Engineer: The target is an L,D-transpeptidase from a Deltaproteobacteria bacterium: MSATAPRSLICDVSGKICAPVSAQLSSKTDTSKTPVKELGSLDHAAQIRIDGASAADDDSAATENPSDWVVHAYKSHHWLEVYFKGHLYRTYHAVFGRSLAAGAKLWEGDRRTPEGNYLIVSKHRSARFGWFLHINYPNERDHERFEQSRAEHLIPASASEGGQIGIHGTDSPYLNVANINWTTGCISVDNADIGELARLLPVGTLVIINP

The starting design is a 94-residue minibinder: MIEANAKRLPDGTIRIEASKDGKKRVGIVDPNQVEDDDDDDRPILNAKFDDGTEYKLKIMLGQFLPDGRIRFDFQVIDKKTNKPVLNAIIILEA

Backbone model:
């Protein structure tokens, strides 16, 4: 894919109201009433609906082939690139974990979005975030890093590896628009986009998370 | 309370212009460097001003203005003492 498909803003005629291109379907600026909620664990316990219900009946053998889709997340660029059959389908604005120091996530408390290759393993509605697309962090490579870091005393002795990482919307859209990385490890996209991502990306889709 | 204006720079950092006693001060925030408040999990940004002073900006509220700008209400915390010193309203241009 050409690197020349950068994020751009769509602005009104006055130039004062702008949004990323991936949010062009929405110009909702009325989220000021949404309270700033803590990043909850609400969606973590309700996950795992990788059941046959969604696979049974929808409109789509074509849309349910996970090998057709690849997501590239770029932490430093604040976007996801979604590819369909090797061609860029769309770019979506995103924000990430609070620490963007270079490097992979080592443990739950480092607030980093993990780097590496992951698969979407479940998709759930979320009252707080619209949808939560769960990825398989920690993968085997993450586990190796965690154990090595513990053995080398690079992380607290009581550290947990963490989990419940995914792609979701936001209860604080002003943070997303400002490119403030507010999560503790998840990838947060604009609310106008999370529903589309949930519809497009089947369980099993490859998600590659880059610096 | 201080009111200030901010804009995003091409490198992704945020430039804050504040006036106090007629003197203009310029601060830089990297929105990719965010801390937690241990007590309430609110995001904290780090601002470094051109006179060498540094503050933590704890986000208390954010809202979109009708013209597309974002109003943030910050509790400003002195990094040396780790104590709140004032509240600020910072208007970020979209």
């Amino acid at each position: 894919m050409s690197a020349t498909a950068p994020r751009s803003l769509i602005c009104d005629v006055s130039g004062k109201i702008c949004a990323p291109v991936s949010a062009q379907l929405s110009s909702k600026t009325d989220t000021s009433k949404t309270p700033v909620k803590e990043l909850g664990s609400l969606d973590h316990a309700a996950q795992i609906r990788i059941d046959g219900a969604s696979a049974a009946d929808d409109d789509s053998a074509a849309t349910e082939n996970p090998s057709d889709w690849v997501v590239h997340a770029y932490k430093s660029h604040h976007w996801l690139e979604v590819y369909f059959k090797g061609h860029l389908y769309r770019t979506y604005h995103a924000v990430f974990g609070r620490s963007l120091a270079a490097g992979a996530k080592l443990w739950e408390g480092d607030r980093r979005t993990p780097e590496g290759n992951y698969l979407i393993v479940s998709k759930h509605r979320s009252a707080r975030f619209g949808w939560f697309l769960h990825i398989n962090y920690p993968n085997e490579r993450d586990h190796e890093r965690f154990e090595q870091s513990r053995a080398e005393h690079l992380i607290p002795a009581s550290a947990s590896e963490g989990g419940q990482i995914g792609i979701h919307g936001t209860d604080s859209p002003y943070l997303n628009v400002a490119n403030i990385n507010w999560t503790t490890g998840c990838i947060s996209v604009d609310n106008a986009d999370i529903g589309e991502l949930a519809r497009l990306l089947p369980v099993g889709t490859l998600v590659i998370i880059n610096p | 309370m201080i009111e200030a204006n901010a804009k995003r720079l091409p490198d992704g950092t945020i430039r804050i212009e504040a006036s106090k006693d007629g003197k203009k001060r310029v601060g830089i925030v990297d929105p990719n460097q965010v801390e937690d408040d241990d007590d309430d999990d609110r995001p904290i940004l780090n601002a470094k001003f051109d006179d060498g002073t540094e503050y933590k900006l704890k986000i208390m509220l954010g809202q979109f203005l009708p013209d597309g700008r974002i109003r943030f209400d910050f509790q400003v915390i002195d990094k040396k003492t780790n104590k709140p010193v004032l509240n600020a309203i910072i208007i970020l241009e979209a």

What does the site look like?

Analyst: The structures and binding changes are all computer predictions, not lab measurements. Binder F64, I70, F72, L45 and L92 cover a hydrophobic patch made of target P173, Y174, V177, A178 and I180. Binder P31 and N32 hydrogen-bond to target N181, while binder D36 and D41 form salt bridges with target R98.

Engineer: With that as the baseline, what does D36H/G62Y/F64Y do? D36 pairs with target R98 and R111, G62 grazes Y174, and F64 rests on P173, Y174 and V177.

Analyst: Computed binding is about level, so the baseline stays. The binder adopts a different pose. H36 touches target R98 without either salt bridge, Y62 meets C11, V13 and Y174, and Y64 hydrogen-bonds to the Y174 backbone. Gains and losses may cancel.

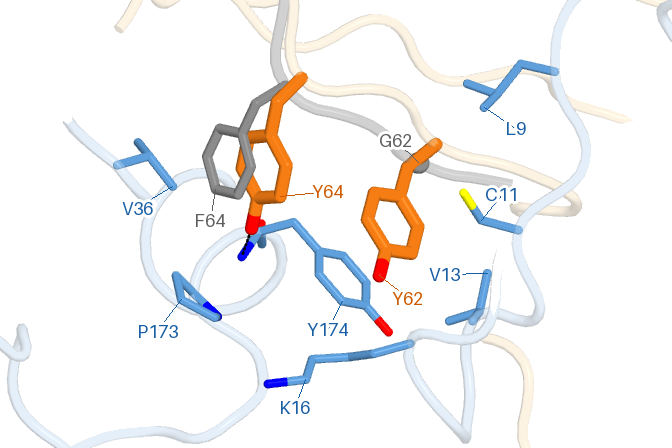
G62Y and F64Y near target C11, V13 and Y174, with old side chains gray, new ones orange and target residues blue. Here and below, any dashes link polar atoms that lie close in one sampled model; the text follows the consensus of the predictions, so the two can differ.

Engineer: Binder I14 only brushes target A178. What about I14F?

Analyst: Predicted binding is stronger, and this mutant becomes the baseline. F14 packs against target A178. Alanine's small side chain leaves room nearby, which the larger ring probably fills.

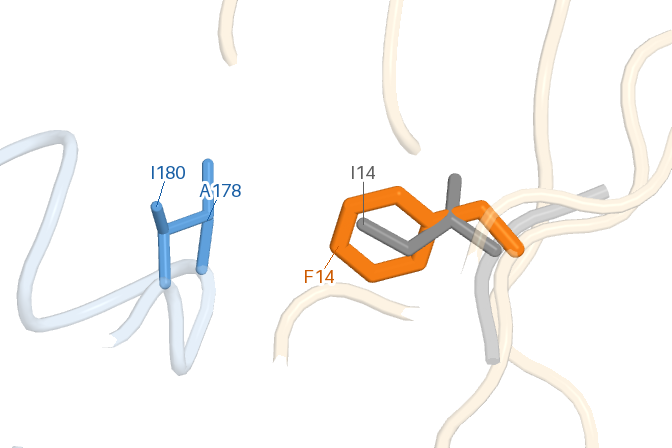
I14F beside target A178 and I180.

Engineer: Next is L45M, where the leucine sits against target I180.

Analyst: Computed binding goes down sharply. M45 still touches target I180, so the contacts don't explain it. Branched leucine may fit there better than the more flexible methionine.

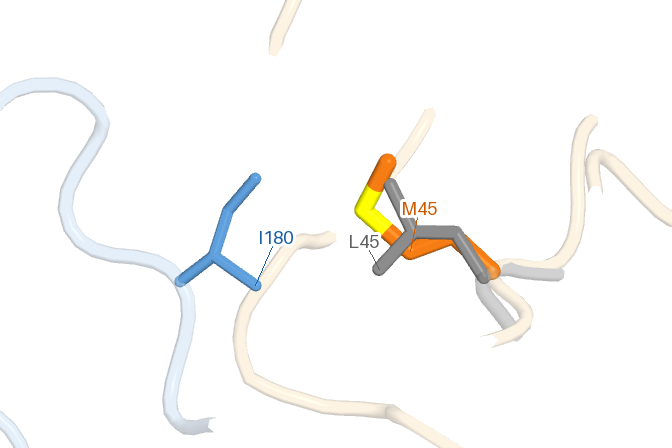
L45M with target I180.

Engineer: How about Q33K/D36S/D38E? Q33 skims target R98, D36 has its two salt bridges, and D38 has no consistent partner.

Analyst: The predicted effect is positive, and all three mutations join the baseline. K33 lies against target L100, S36 hydrogen-bonds to R98 and R111, and E38 just reaches R111. Binder V34 also gains contact with target N181. A neutral hydroxyl can apparently serve these arginines, though no single mutation can take the credit.

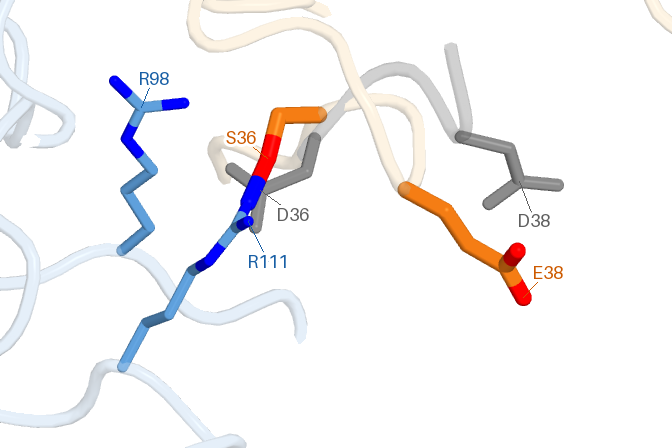
D36S and D38E near target R98 and R111.

Engineer: And F64Y alone, at the ring covering target P173, Y174 and V177?

Analyst: It is predicted to destabilize the complex greatly. Y64 keeps those contacts and adds a hydrogen bond to the target P173 backbone. That bond may not repay the cost of burying a hydroxyl here. The earlier mutant that tolerated Y64 had other mutations and another pose.

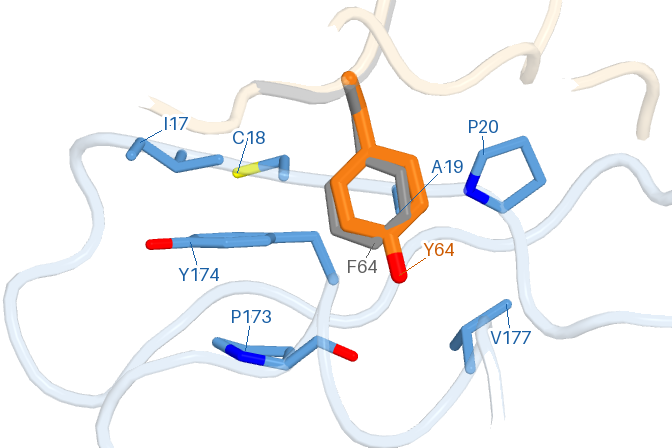
F64Y with target P173, Y174 and V177.

Engineer: Binder L61 makes no lasting contact with the target. What happens with L61A?

Analyst: Predicted binding hardly moves, and the baseline keeps leucine. A61 only grazes target Y174, so this side chain seems to contribute little.

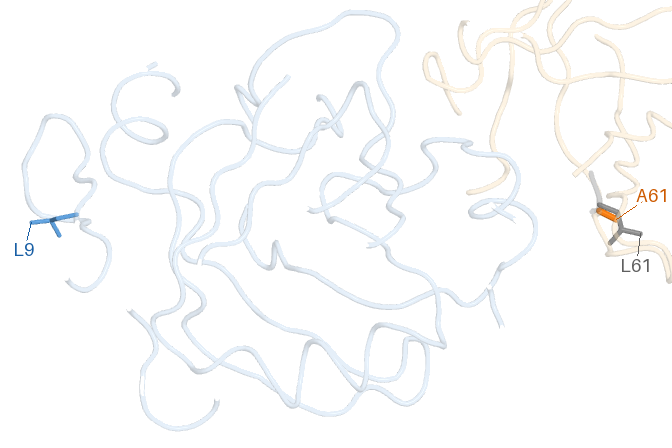
L61A near target L9.

Engineer: What does F64R do at the phenylalanine on target P173, Y174 and V177?

Analyst: Predicted binding is much weaker. R64 retains only a faint contact with target V177, and the pose shifts, separating binder K33 from target L100 and binder V34 from S99 and N181. A charged side chain is probably a poor cover for this hydrophobic surface.

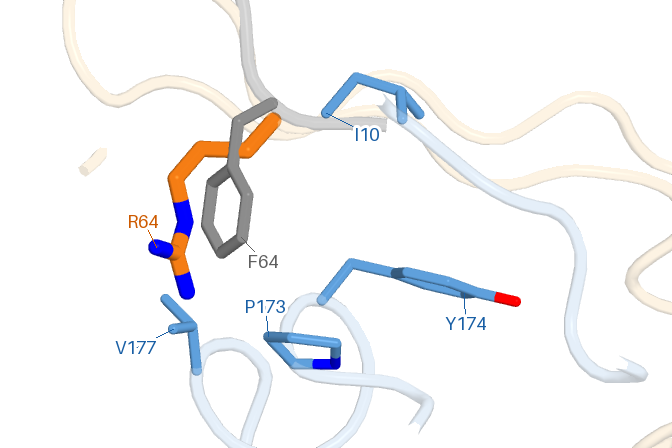
F64R beside target P173, Y174 and V177.

Engineer: Next door, Q63 is at the very edge of target Y174. What about Q63R?

Analyst: The predicted effect is neutral, and the baseline stands. R63 is just as marginal. Neighbors in a strand point opposite ways, which may be why arginine is tolerated here.

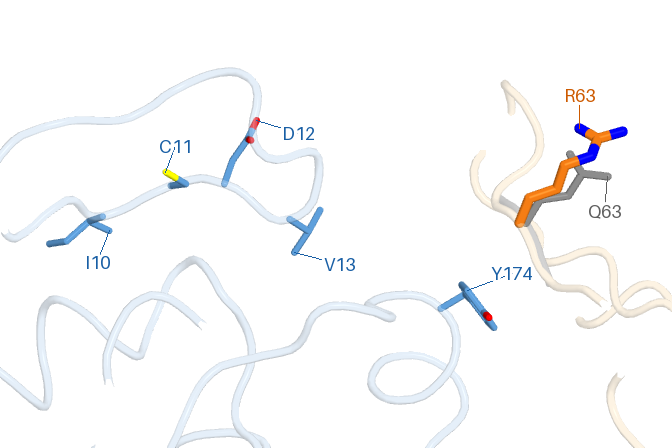
Q63R near target D12, V13 and Y174.

Engineer: Consider P31K. The proline rests on target I180 and shares a backbone hydrogen bond with N181.

Analyst: Computed binding goes down a long way. K31 only brushes target H78 and N181. The pose shifts, and the binder loop loses its hydrogen bonds from N32 to target H78 and from V34 to S99. Proline's rigid ring likely holds this loop in shape.

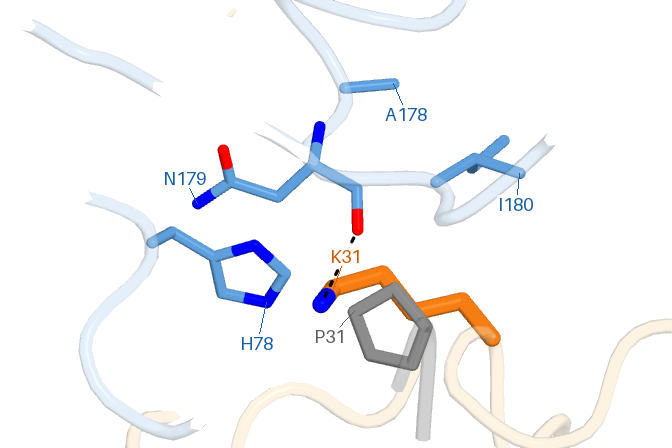
P31K among target H78, N179 and I180.

Engineer: What about P31N/Q63L/L92V? P31 engages target I180 and N181, Q63 skims Y174, and L92 leans on A178.

Analyst: The predicted effect is strongly negative. In a shifted pose, N31 hydrogen-bonds to the target A178 backbone, L63 stays peripheral, and the shorter V92 loses steady contact. The binder loop also leaves target S99 and L100. Losing proline is a plausible cause, but L92V could contribute.

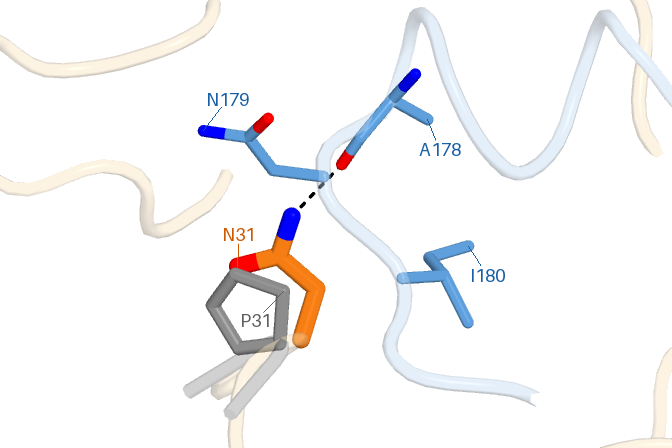
P31N with target A178, N179 and I180.

Engineer: Binder R8 hydrogen-bonds to the backbone of target V177. How does R8Y fare?

Analyst: Predicted binding is weaker. Y8 loses that bond and makes only glancing contacts with target V177, A178 and N179. Arginine's long, flexible hydrogen-bond donor probably reaches a backbone carbonyl more easily than a stiff ring can.

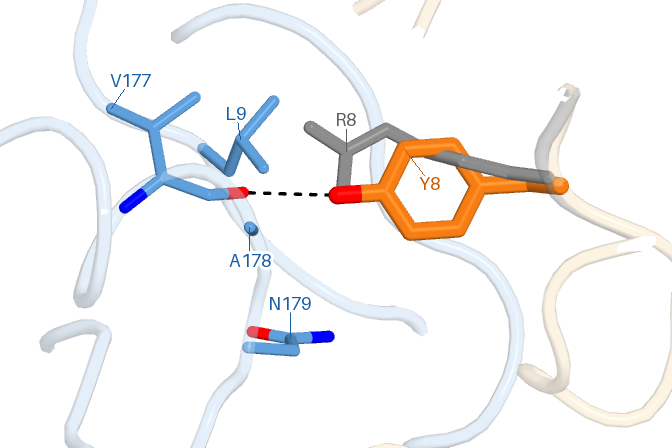
R8Y beside target V177, A178 and N179.

Engineer: And E38Q, where the glutamate just reaches target R111?

Analyst: Computed binding is essentially unchanged, so E38 stays. Q38 makes the same slight contact, suggesting that the charge matters little here.

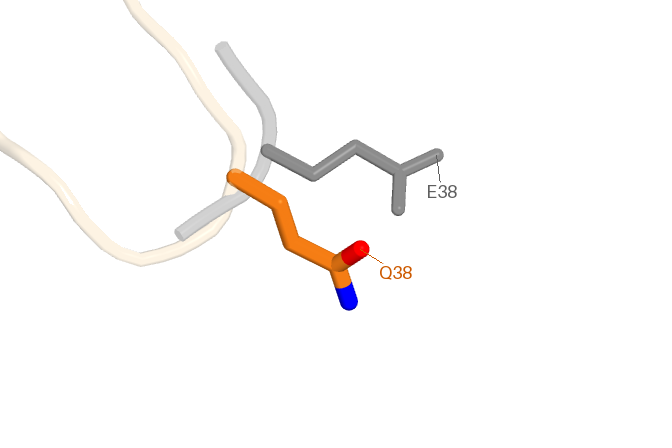
E38Q, with no target residue close enough to draw.

Engineer: Binder F74 has no regular partner on the target. What does F74V do?

Analyst: It leaves predicted binding about where it is and isn't carried forward. V74 also stays off the target. Binder P43 picks up target L175, with no evident benefit.

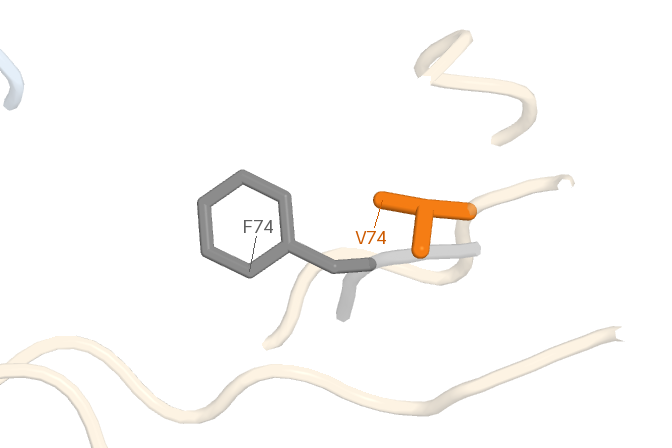
F74V, with no target residue within drawing range.

Engineer: Take R8Q/K33L/G62S. R8 bonds to the target V177 backbone, K33 lies on L100, and G62 grazes Y174.

Analyst: Together they are predicted to destabilize the complex severely. The pose shifts: Q8 bonds to the target A178 backbone, S62 meets Y174, and L33 turns to R98, I180 and W182. Binder P31 loses target I180 and N181, and N32 loses its bond to H78. Leucine may drag the loop toward other hydrophobic partners, but its effect isn't isolated.

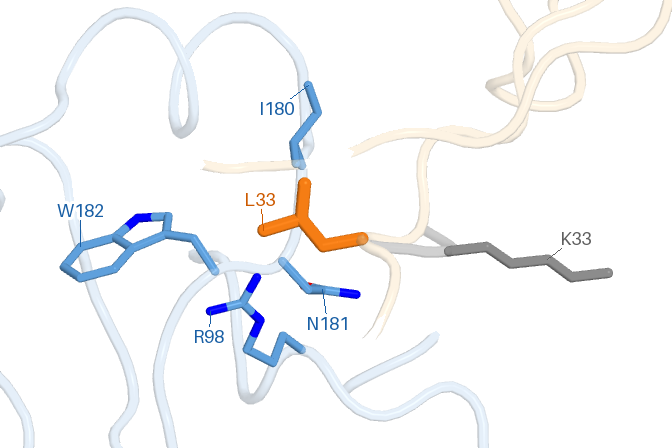
K33L among target R98, I180, N181 and W182.

Engineer: What about D37Q/E38D/F64Y? Both acids lightly touch target R111, and F64 covers P173, Y174 and V177.

Analyst: Predicted binding is far weaker. No reliable pose emerges, so the new contacts are unknown. F64Y does comparable harm alone and may be enough to account for it.

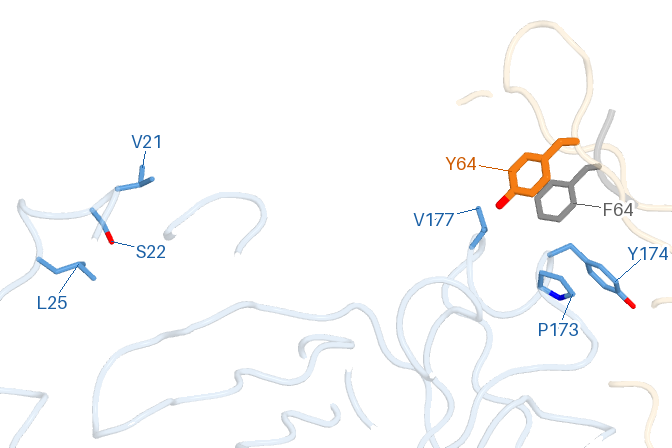
F64Y near target P173, Y174 and V177.

Engineer: V34I adds one carbon. The valine contacts target R98 and N181 and shares a backbone hydrogen bond with S99.

Analyst: Computed binding goes down steeply. I34 keeps target R98 and N181 and adds I180, but the S99 bond disappears as the pose shifts. Binder P31 loses its bond to target N181, and binder L45 comes off I180. The space seems too tight for anything larger.

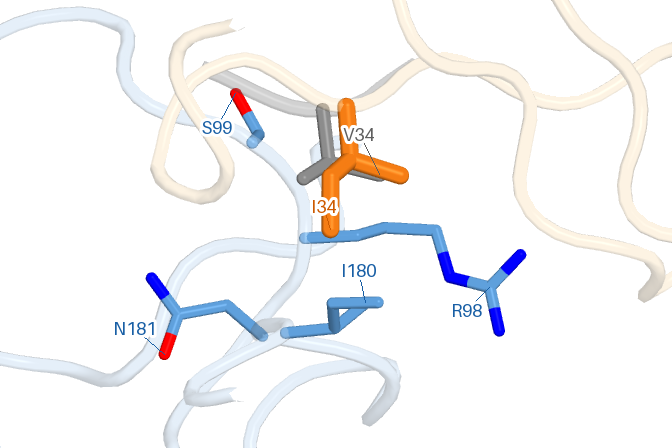
V34I with target R98, S99, I180 and N181.

Engineer: Binder N46 has a slight contact with target L100. What happens with N46H?

Analyst: The mutation is predicted to stabilize the complex and enters the baseline. H46 packs against target L100, probably because a flat ring offers leucine more surface than an amide does. The pose also shifts: binder D41 gains a salt bridge and S36 added contact with target R111, while binder P43 meets R98.

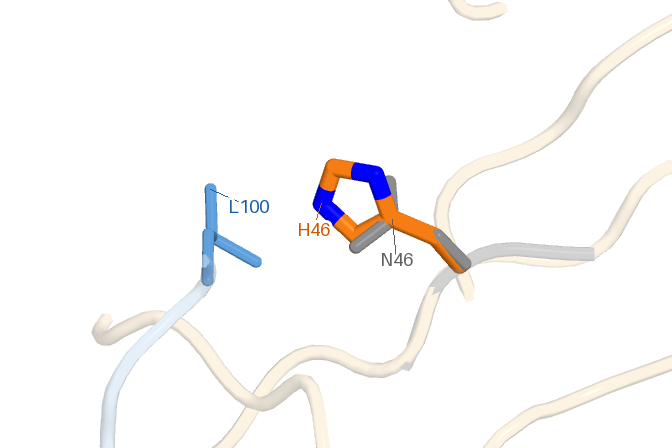
N46H beside target L100.

Engineer: And L45Q, at the leucine against target I180?

Analyst: The predicted effect is heavily negative, and the binder has no dependable pose. A polar amide is likely a poor partner for isoleucine, and since methionine also fares badly, shape probably matters too.

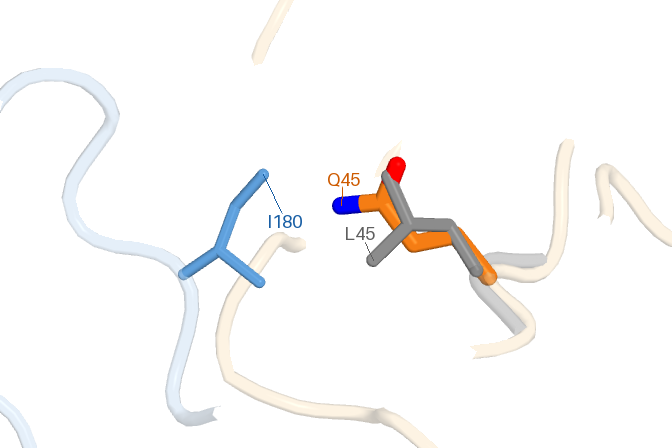
L45Q overlaid on the earlier design's pose, with target I180.

Engineer: Which design comes out best overall?

Analyst: The one carrying I14F/Q33K/D36S/D38E/N46H. Its predicted binding is much stronger than the starting design's, and its modelled interface is confident: MIEANAKRLPDGTFRIEASKDGKKRVGIVDPNKVESDEDDDRPILHAKFDDGTEYKLKIMLGQFLPDGRIRFDFQVIDKKTNKPVLNAIIILEA

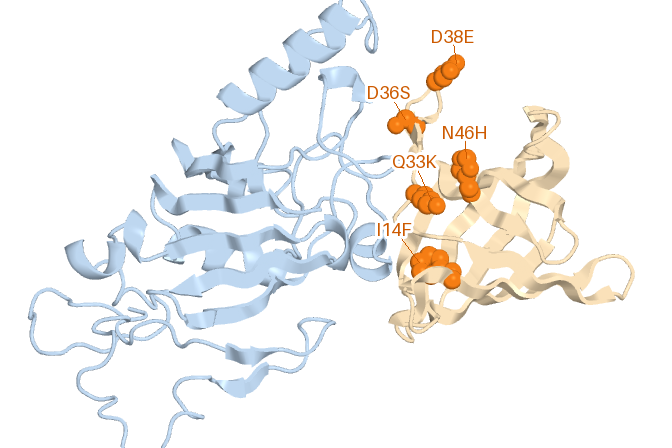
The final complex, with the target pale blue, the binder pale orange and side chains that differ from the start as orange spheres.

Engineer: So what does this target want from a binder?

Analyst: The predictions favor a closely fitted nonpolar cover for the target patch from P173 to I180. That means phenylalanine at binder positions 14 and 64 and leucine at 45, alongside I70, F72 and L92, which aren't varied individually. At the patch's edge, binder R8 supplies a hydrogen bond to the target V177 backbone.

They also favor a binder loop with rigid P31 and compact V34, preserving backbone bonds to target N181 and S99, with N32 bonded to H78. Target L100 suits a histidine ring at binder 46, with K33 alongside. Target R98 and R111 take polar partners, here binder S36 and the acidic D41.

The changes to avoid are a hydroxyl or positive charge at binder 64, methionine or glutamine at 45, tyrosine at 8, extra bulk at 34 and loss of proline at 31. The single mutations at 38, 61, 63 and 74 make little predicted difference. A new contact is no guarantee of stronger predicted binding, especially when it displaces the loop's existing hydrogen bonds.